Nanobody design against a FabA-like domain-containing protein from Methylomagnum ishizawai

Target sequence: MEFTIPQQHPALAGHFPGRPIVPGVVVLDEVLALLARIEPARRVSGIVSAKFTGILAPGEACRVEFEPRADGGVRFICVAAGRPIASGLLALLPP

Starting nanobody, numbered sequentially like the target: QVKLEESGGGSVQAGGSLRLSCAASGHIFSIYLMGWFRQVPGKEREGVARILSRSGSTWYADSVRDRFTISQDNAKNTVYLQMNSLKLEDTAIYYCTLIGQLGYYEGELYQVWGQGTQVTVSS

Backbone model:
Amino acid sequence: MEFTIPQQHPALAGHFPGRPIVPGVVVLDEVLALLARIEPARRVSGIVSAKFTGILAPGEACRVEFEPRADGGVRFICVAAGRPIASGLLALLPP
Amino acid sequence: QVKLEESGGGSVQAGGSLRLSCAASGHIFSIYLMGWFRQVPGKEREGVARILSRSGSTWYADSVRDRFTISQDNAKNTVYLQMNSLKLEDTAIYYCTLIGQLGYYEGELYQVWGQGTQVTVSS
Repeated sequence: MEFTIPQQHPALAGHFPGRPIVPGVVVLDEVLALLARIEPARRVSGIVSAKFTGILAPGEACRVEFEPRADGGVRFICVAAGRPIASGLLALLPP
Repeated sequence: QVKLEESGGGSVQAGGSLRLSCAASGHIFSIYLMGWFRQVPGKEREGVARILSRSGSTWYADSVRDRFTISQDNAKNTVYLQMNSLKLEDTAIYYCTLIGQLGYYEGELYQVWGQGTQVTVSS
């Protein structure tokens, strides 16, 4: 699953002229939206953790992988052009 | 440190409406997620609606889609949840939450919760 943030995204305004960077909460919002499409019957009960370790540029494709956990939650991993961008853990309600 | 102040809860008959408010105060980076979770006693908390600041992008749980509307007042760092066509199953404690970041580049997101406000729907 992938997402891309457009150059004109309102969250990018004024953040770094000539070098726009996608904010971490924007990445998280996209991850949550993708999860809802893949598993529409599952509901998020919490965001356990989210860590941002790389820079995502507007227009750059960000691939999201979801890994199920034994406790019923989901781990997400975001990668763009082979670079780690973000990872975290989401709590989900039981099916 | 960020604080959330919730208001607008109460009791209403089925089919009625309520409007929840949540105001964020403190030092807040300009981009954040705000929204609502709800919890029925004895059950796990579940997400209801969220909005991304600046863009206004929204998300809704399927159980409330088309009945609830989340909106924001960017100047006040405040979000509102308009709850229409309320049903008995909407009875819960509604918790406002904010997910923010300290800066753009690296780090962990932080999450803050309100104290909760009771919504009770009766027949």

All structures and binding outcomes here came from computed predictions, not measurements.

1. E106Q left the modelled interaction about the same. In the nanobody's CDR3, Glu106 only grazed target Phe52 and Thr53. Glutamine also brushed Gly54 and Ile55, while the binder's Tyr105 lost its contact with Ile55. The charge at this peripheral position seemed to matter little, and the starting design remained the template.

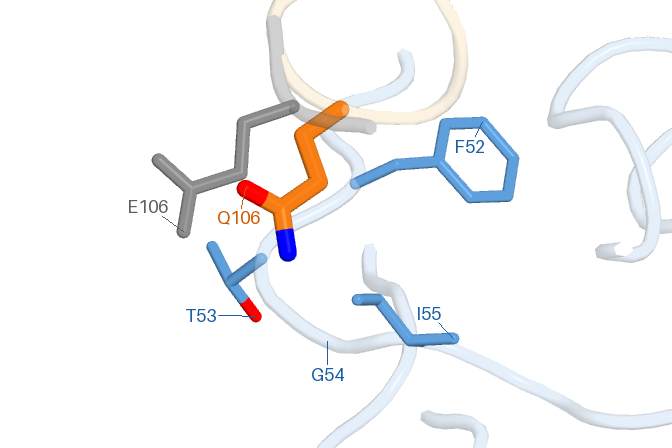
E106Q beside target Phe52, Thr53, Gly54 and Ile55, with the old side chain gray, the new one orange and target residues blue. These views use one predicted model apiece and draw its polar contacts as dashes; only those that persist from model to model count as bonds in the text.

2. Y104D made little difference to predicted binding and was not kept. Tyr104, in CDR3, had hydrogen-bonded to target His15 and lain against His15, Phe16 and Pro23. The short aspartate touched only His15. The contacts did not explain why so much could be lost without cost.

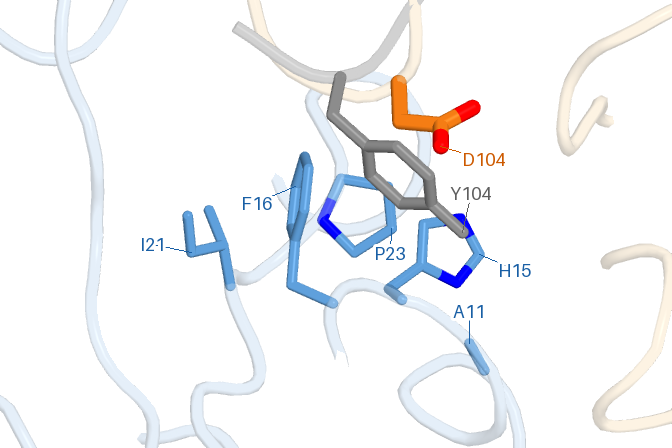
Y104D with target Ala11, His15, Phe16, Ile21 and Pro23.

3. S55G/L109V was predicted to stabilize the complex and became the template. In CDR2, Ser55 had rested on target Pro10, whereas glycine only skimmed His9, Pro10 and Ala11. In CDR3, valine kept Leu109's backbone hydrogen bond to target Ala50 and its packing against Ala50 and Phe52, but no longer reached Gly24, Val25 or Leu28. Elsewhere, binder Ser57 gained a hydrogen bond to target Asp29, Tyr104 gained packing and hydrogen bonding with target Ile21, and Ile99 lost contact with target Leu28. Smaller side chains may have let the loops settle better, and valine suits strand-like pairing, but neither change was tested alone.

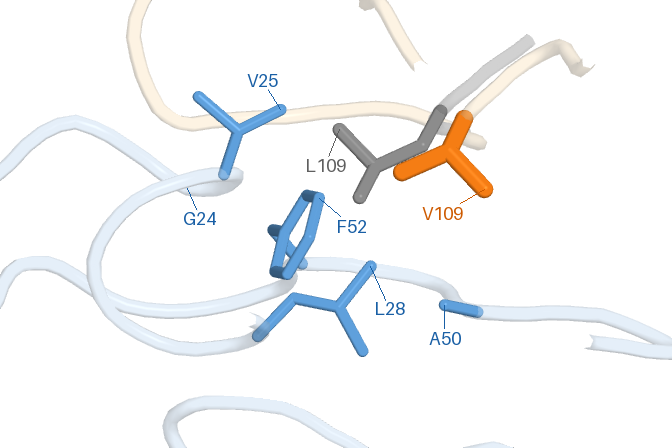
L109V with target Gly24, Val25, Leu28, Ala50 and Phe52.

4. With S30T, the candidate was about as likely to bind, by the model, as the template. Ser30 in CDR1 had made only glancing contact with target His15, and threonine made no consistent contact. The extra methyl group apparently had nothing to engage, and the change was dropped.

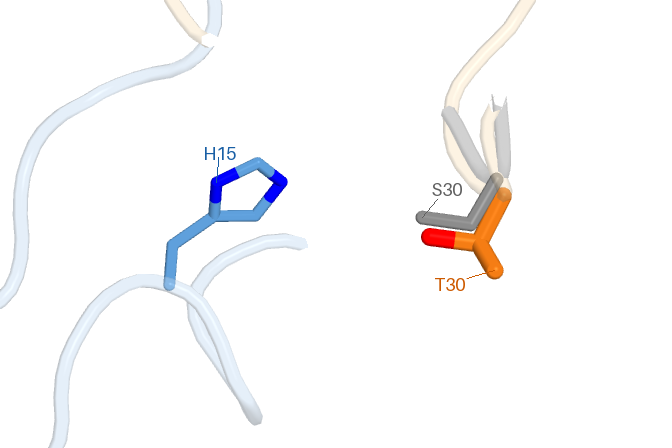
S30T near target His15.

5. R50S was predicted to destabilize the complex greatly and was discarded. Arg50 in CDR2 had formed a salt bridge with target Asp29, hydrogen-bonded to its backbone and leaned on Leu32. With serine, the model could not place the nanobody reliably, so there were no new contacts to compare. Shortening the side chain so much may have left a gap or removed support for nearby binder residues; this candidate could not show whether the charge mattered.

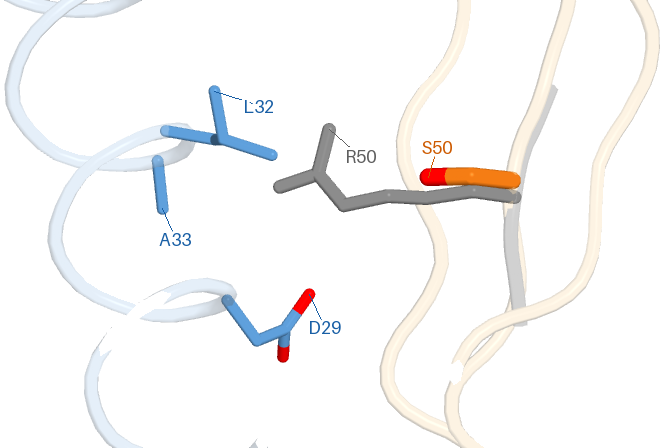
R50S with target Asp29, Leu32 and Ala33.

6. Y104F had no appreciable effect on the modelled interaction, so the template stood. Tyr104 had contacted target His15, Phe16, Ile21 and Pro23, with hydrogen bonds to the backbones of Ile21 and Gly24. Phenylalanine retained only the packing against His15 and Phe16. The hydroxyl therefore appeared dispensable in this template.

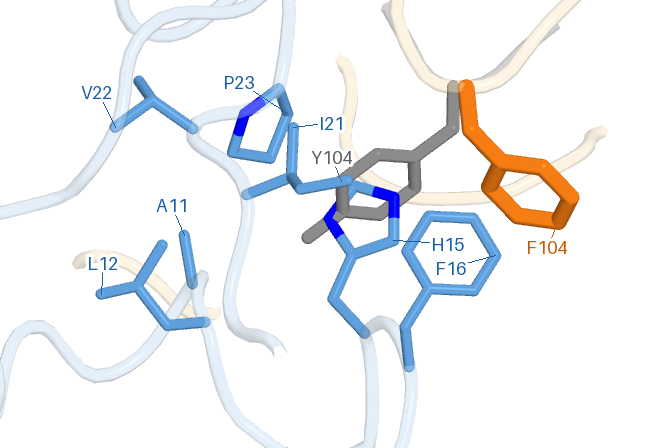
Y104F with target Ala11, Leu12, His15, Phe16, Ile21, Val22 and Pro23.

7. The modelled interaction grew stronger with R50M, which was carried forward. Methionine gave up Arg50's interactions with target Asp29 and Leu32 and made no steady target contact itself. Around it, binder Leu33 gained contact with target Val25, Leu52 with Asp29 and Trp59 with Val44, while Ile31 lost Val25. The salt bridge was evidently not required. Taken with R50S, this suggested that position 50 needed a long side chain, perhaps to support its neighbors, and that an uncharged one avoided the cost of partly burying arginine.

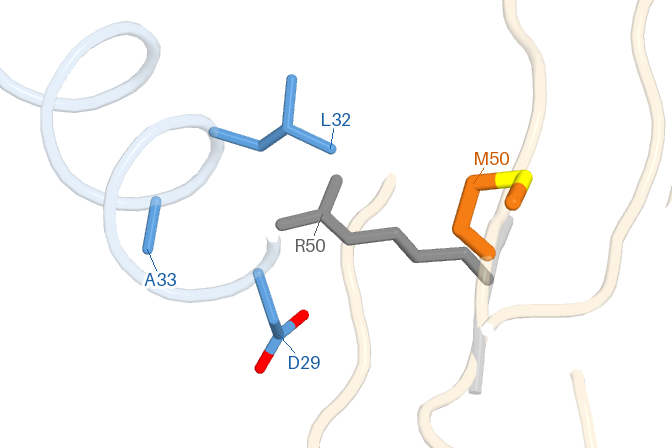
R50M with target Asp29, Leu32 and Ala33.

8. I99V left predicted binding essentially unchanged and was not adopted. Ile99 in CDR3 had sat against target Ile47, while the shorter valine only brushed Val25, Leu28 and Ile47. Close packing here seemed to contribute little.

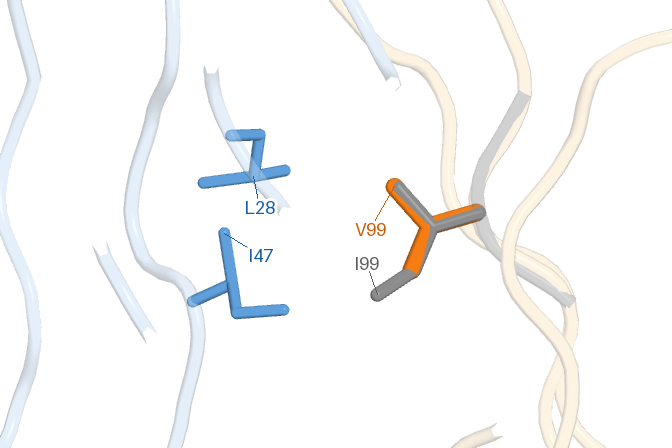
I99V with target Leu28 and Ile47.

9. I99F made the candidate far less likely to bind, by the model, and was rejected. Phenylalanine kept the contact with target Ile47 and added Leu28. Binder Ile31, Arg54 and Gln101 gained contacts with target Val25, Ala13 and Pro23, respectively, but Leu33 lost Val25, Trp59 lost Val44 and Tyr105 lost Ile55. Since valine had been tolerated, the ring was probably too bulky, shifting the interface despite making more contact locally.

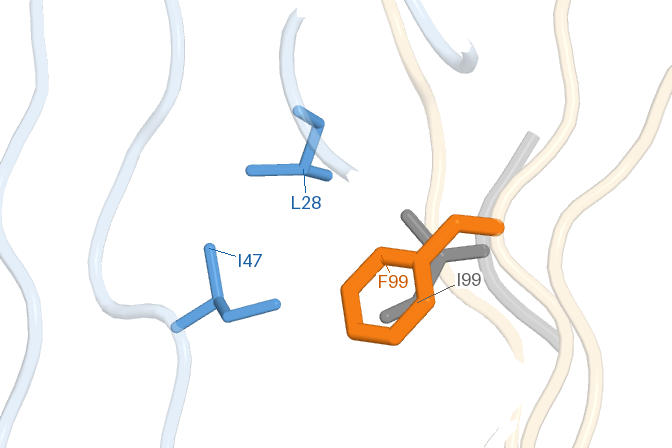
I99F with target Leu28 and Ile47.

10. Q101N was predicted to stabilize the complex and joined the template. Gln101 in CDR3 had hydrogen-bonded to the backbones of target Gly24 and Val25 and pressed against both, as well as Phe52. Asparagine kept only the Phe52 contact, and binder Ile99 lost its contact with target Ile47. These losses did not account for the gain, though a shorter amide may have fitted with less strain.

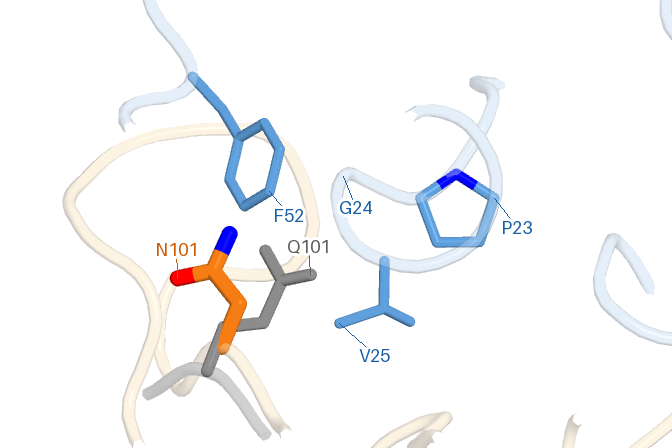
Q101N with target Pro23, Gly24, Val25 and Phe52.

11. R54F weakened the modelled interaction sharply, and the template was retained. Arg54 in CDR2 had lain along target Pro10 and Ala11. Phenylalanine touched only Pro10, while binder Ile99 regained target Ile47. The contact changes were small for so large an effect. A flexible, polar side chain may have suited this edge better than a rigid hydrophobic ring.

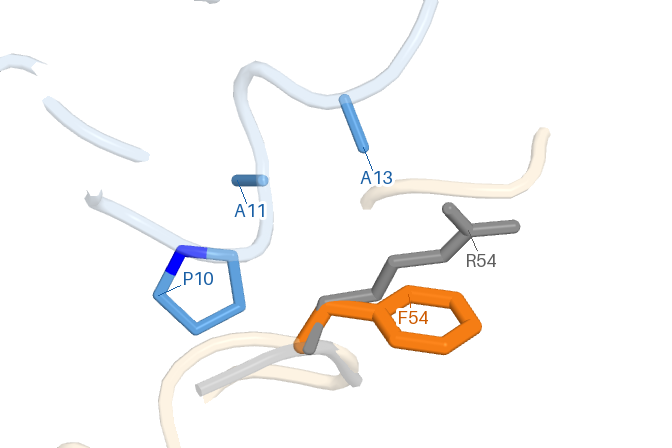
R54F with target Pro10, Ala11 and Ala13.

12. By the model, L52M/Y104F was much less likely to bind, and neither change was kept. Leu52 in CDR2 had rested on target Val26, while Tyr104 had covered His15, Phe16 and Pro23 and hydrogen-bonded to Ile21 and Gly24. The candidate yielded no dependable binding arrangement. The earlier tolerance of Y104F cast suspicion on replacing branched leucine with flexible methionine, but the template had since changed and L52M was never tried alone.

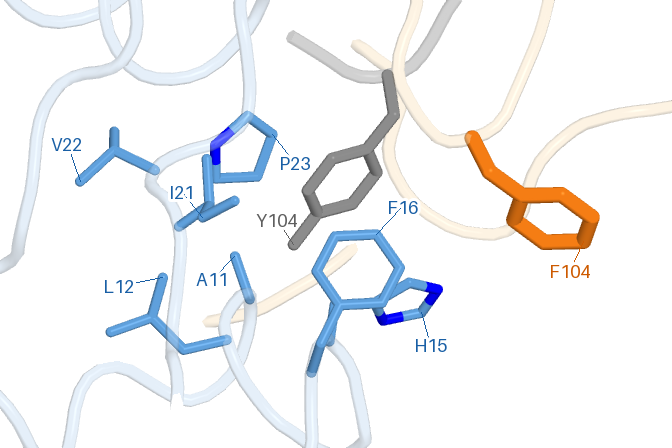
Y104F, with the variant laid onto the earlier design's pose, beside target Ala11, Leu12, His15, Phe16, Ile21, Val22 and Pro23.

13. For Y105G/E106D, the model predicted a strongly destabilized complex, and the pair was set aside. Tyr105 in CDR3 had nestled against target Phe16, Ile21 and Ile55; glycine merely skimmed Phe52, Gly54 and Ile55. Position 106 grazed Phe52 with either acid. Binder Tyr104 also lost its His15 packing and its backbone hydrogen bond to target Gly24, while Ile99 regained Ile47. Removing the ring from a hydrophobic patch and loosening the loop was the likelier cause, although E106D could have contributed.

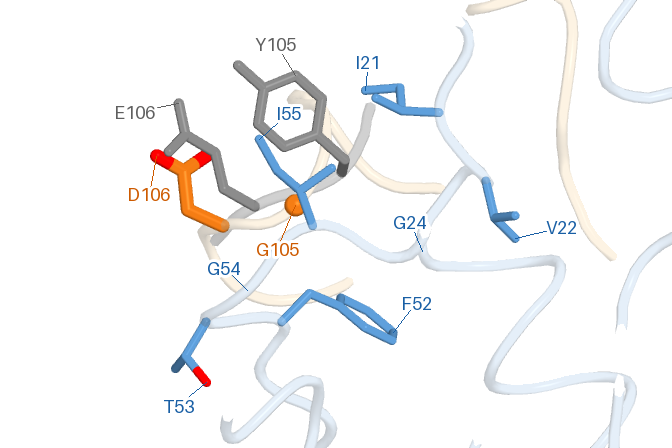
Y105G/E106D with target Ile21, Val22, Gly24, Phe52, Thr53, Gly54 and Ile55.

14. Y105D/G107D gave a far weaker modelled interaction and was not taken forward. Asp105 held none of the tyrosine's contacts, while Asp107 preserved Gly107's backbone hydrogen bond to target Phe52. Binder Asn101 traded its Phe52 packing for a hydrogen bond to the target's Val25 backbone, Tyr104 lost its bond to Gly24, Glu108 lost Lys51, and Ile99 regained Ile47. A charge was probably a poor match for the nonpolar surface beneath position 105, but replacing Gly107 may also have strained the loop.

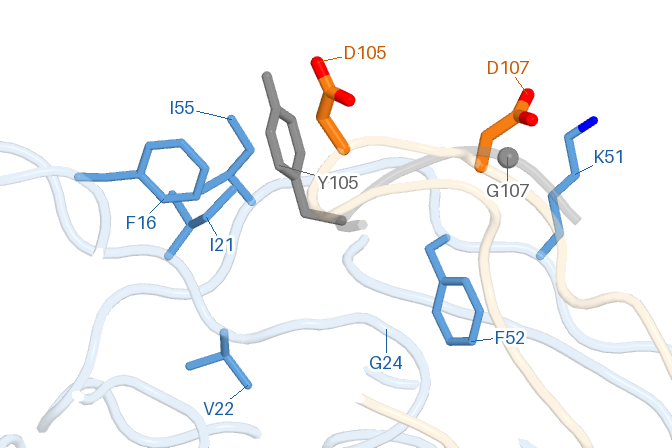
Y105D/G107D with target Phe16, Ile21, Val22, Gly24, Lys51, Phe52 and Ile55.

15. Y104D, applied to the current template, was predicted to destabilize the complex and was left out. Aspartate kept the backbone hydrogen bond to target Gly24 but lost the bond to Ile21 and all packing against His15, Phe16 and Pro23. The same change had been neutral in the starting design, where Tyr104 did not yet engage Ile21. The ring's value seemed to depend on how the surrounding loop was seated.

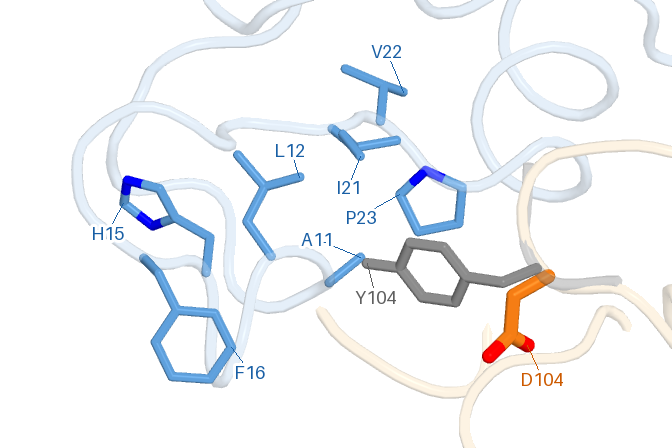
Y104D with target Ala11, Leu12, His15, Phe16, Ile21, Val22 and Pro23.

16. N101L/Y105K left the candidate much less likely to bind, by the model, and the template stayed. Asn101 had contacted target Phe52, and Tyr105 had contacted Phe16, Ile21 and Ile55. No trustworthy placement emerged for the candidate. Lysine may have been unsuited to that hydrophobic patch, or leucine to a site near the target's backbone polar groups; the two effects could not be separated.

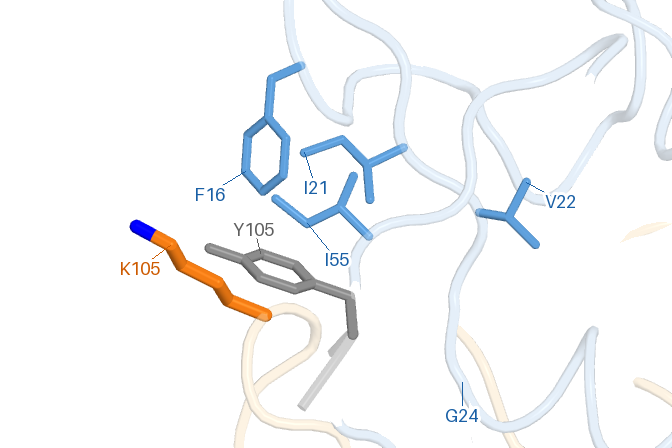
Y105K, with the variant laid onto the earlier design's pose, beside target Phe16, Ile21, Val22, Gly24 and Ile55.

The best design carried R50M/S55G/Q101N/L109V. It had a confidently modelled interface and was predicted to bind far better than the starting nanobody.

Final sequence: QVKLEESGGGSVQAGGSLRLSCAASGHIFSIYLMGWFRQVPGKEREGVAMILSRGGSTWYADSVRDRFTISQDNAKNTVYLQMNSLKLEDTAIYYCTLIGNLGYYEGEVYQVWGQGTQVTVSS

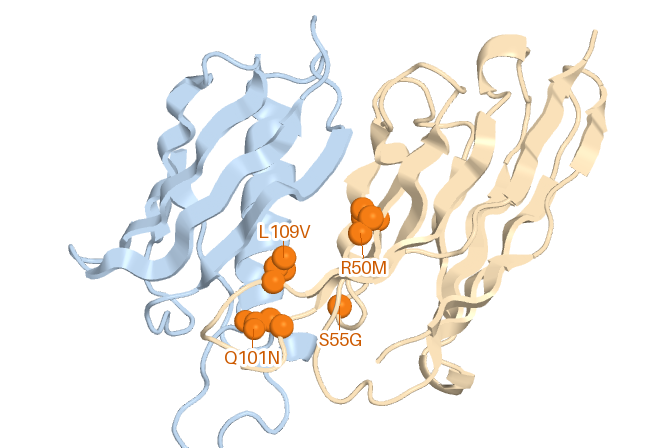
The whole final complex, with the target pale blue, the binder pale orange and side chains that differ from the start as orange spheres.

The predictions favored a CDR3 that paired its backbone with the target's strand, Gly107 with Phe52 and Val109 with Ala50, and laid aromatic rings on the nearby surface. Binder Tyr104 covered target His15, Phe16 and Pro23, while Tyr105 covered Phe16, Ile21 and Ile55. Every candidate that replaced Tyr105 fared far worse, though each carried a second change.

Elsewhere, the model favored a long, uncharged residue at binder position 50, a short amide at 101, a modest aliphatic side chain at 99, and Gly55 together with Val109. The final interface also placed binder Leu52 on target Val26, Arg54 on Pro10 and Ala11, and Ser57 in a hydrogen bond with Asp29. Contacts from binder Ile31 and Leu33, and from framework residues Phe37, Glu44, Glu46 and Gly47, were present at both start and finish but were never probed, including Glu46's salt bridge to target Arg43.

The predictions argued against serine at 50, phenylalanine at 54 or 99, aspartate at 104 in the improved design and, less directly, glycine or a charge at 105 and methionine at 52. Overall, they favored well-sized side chains over simply adding contacts.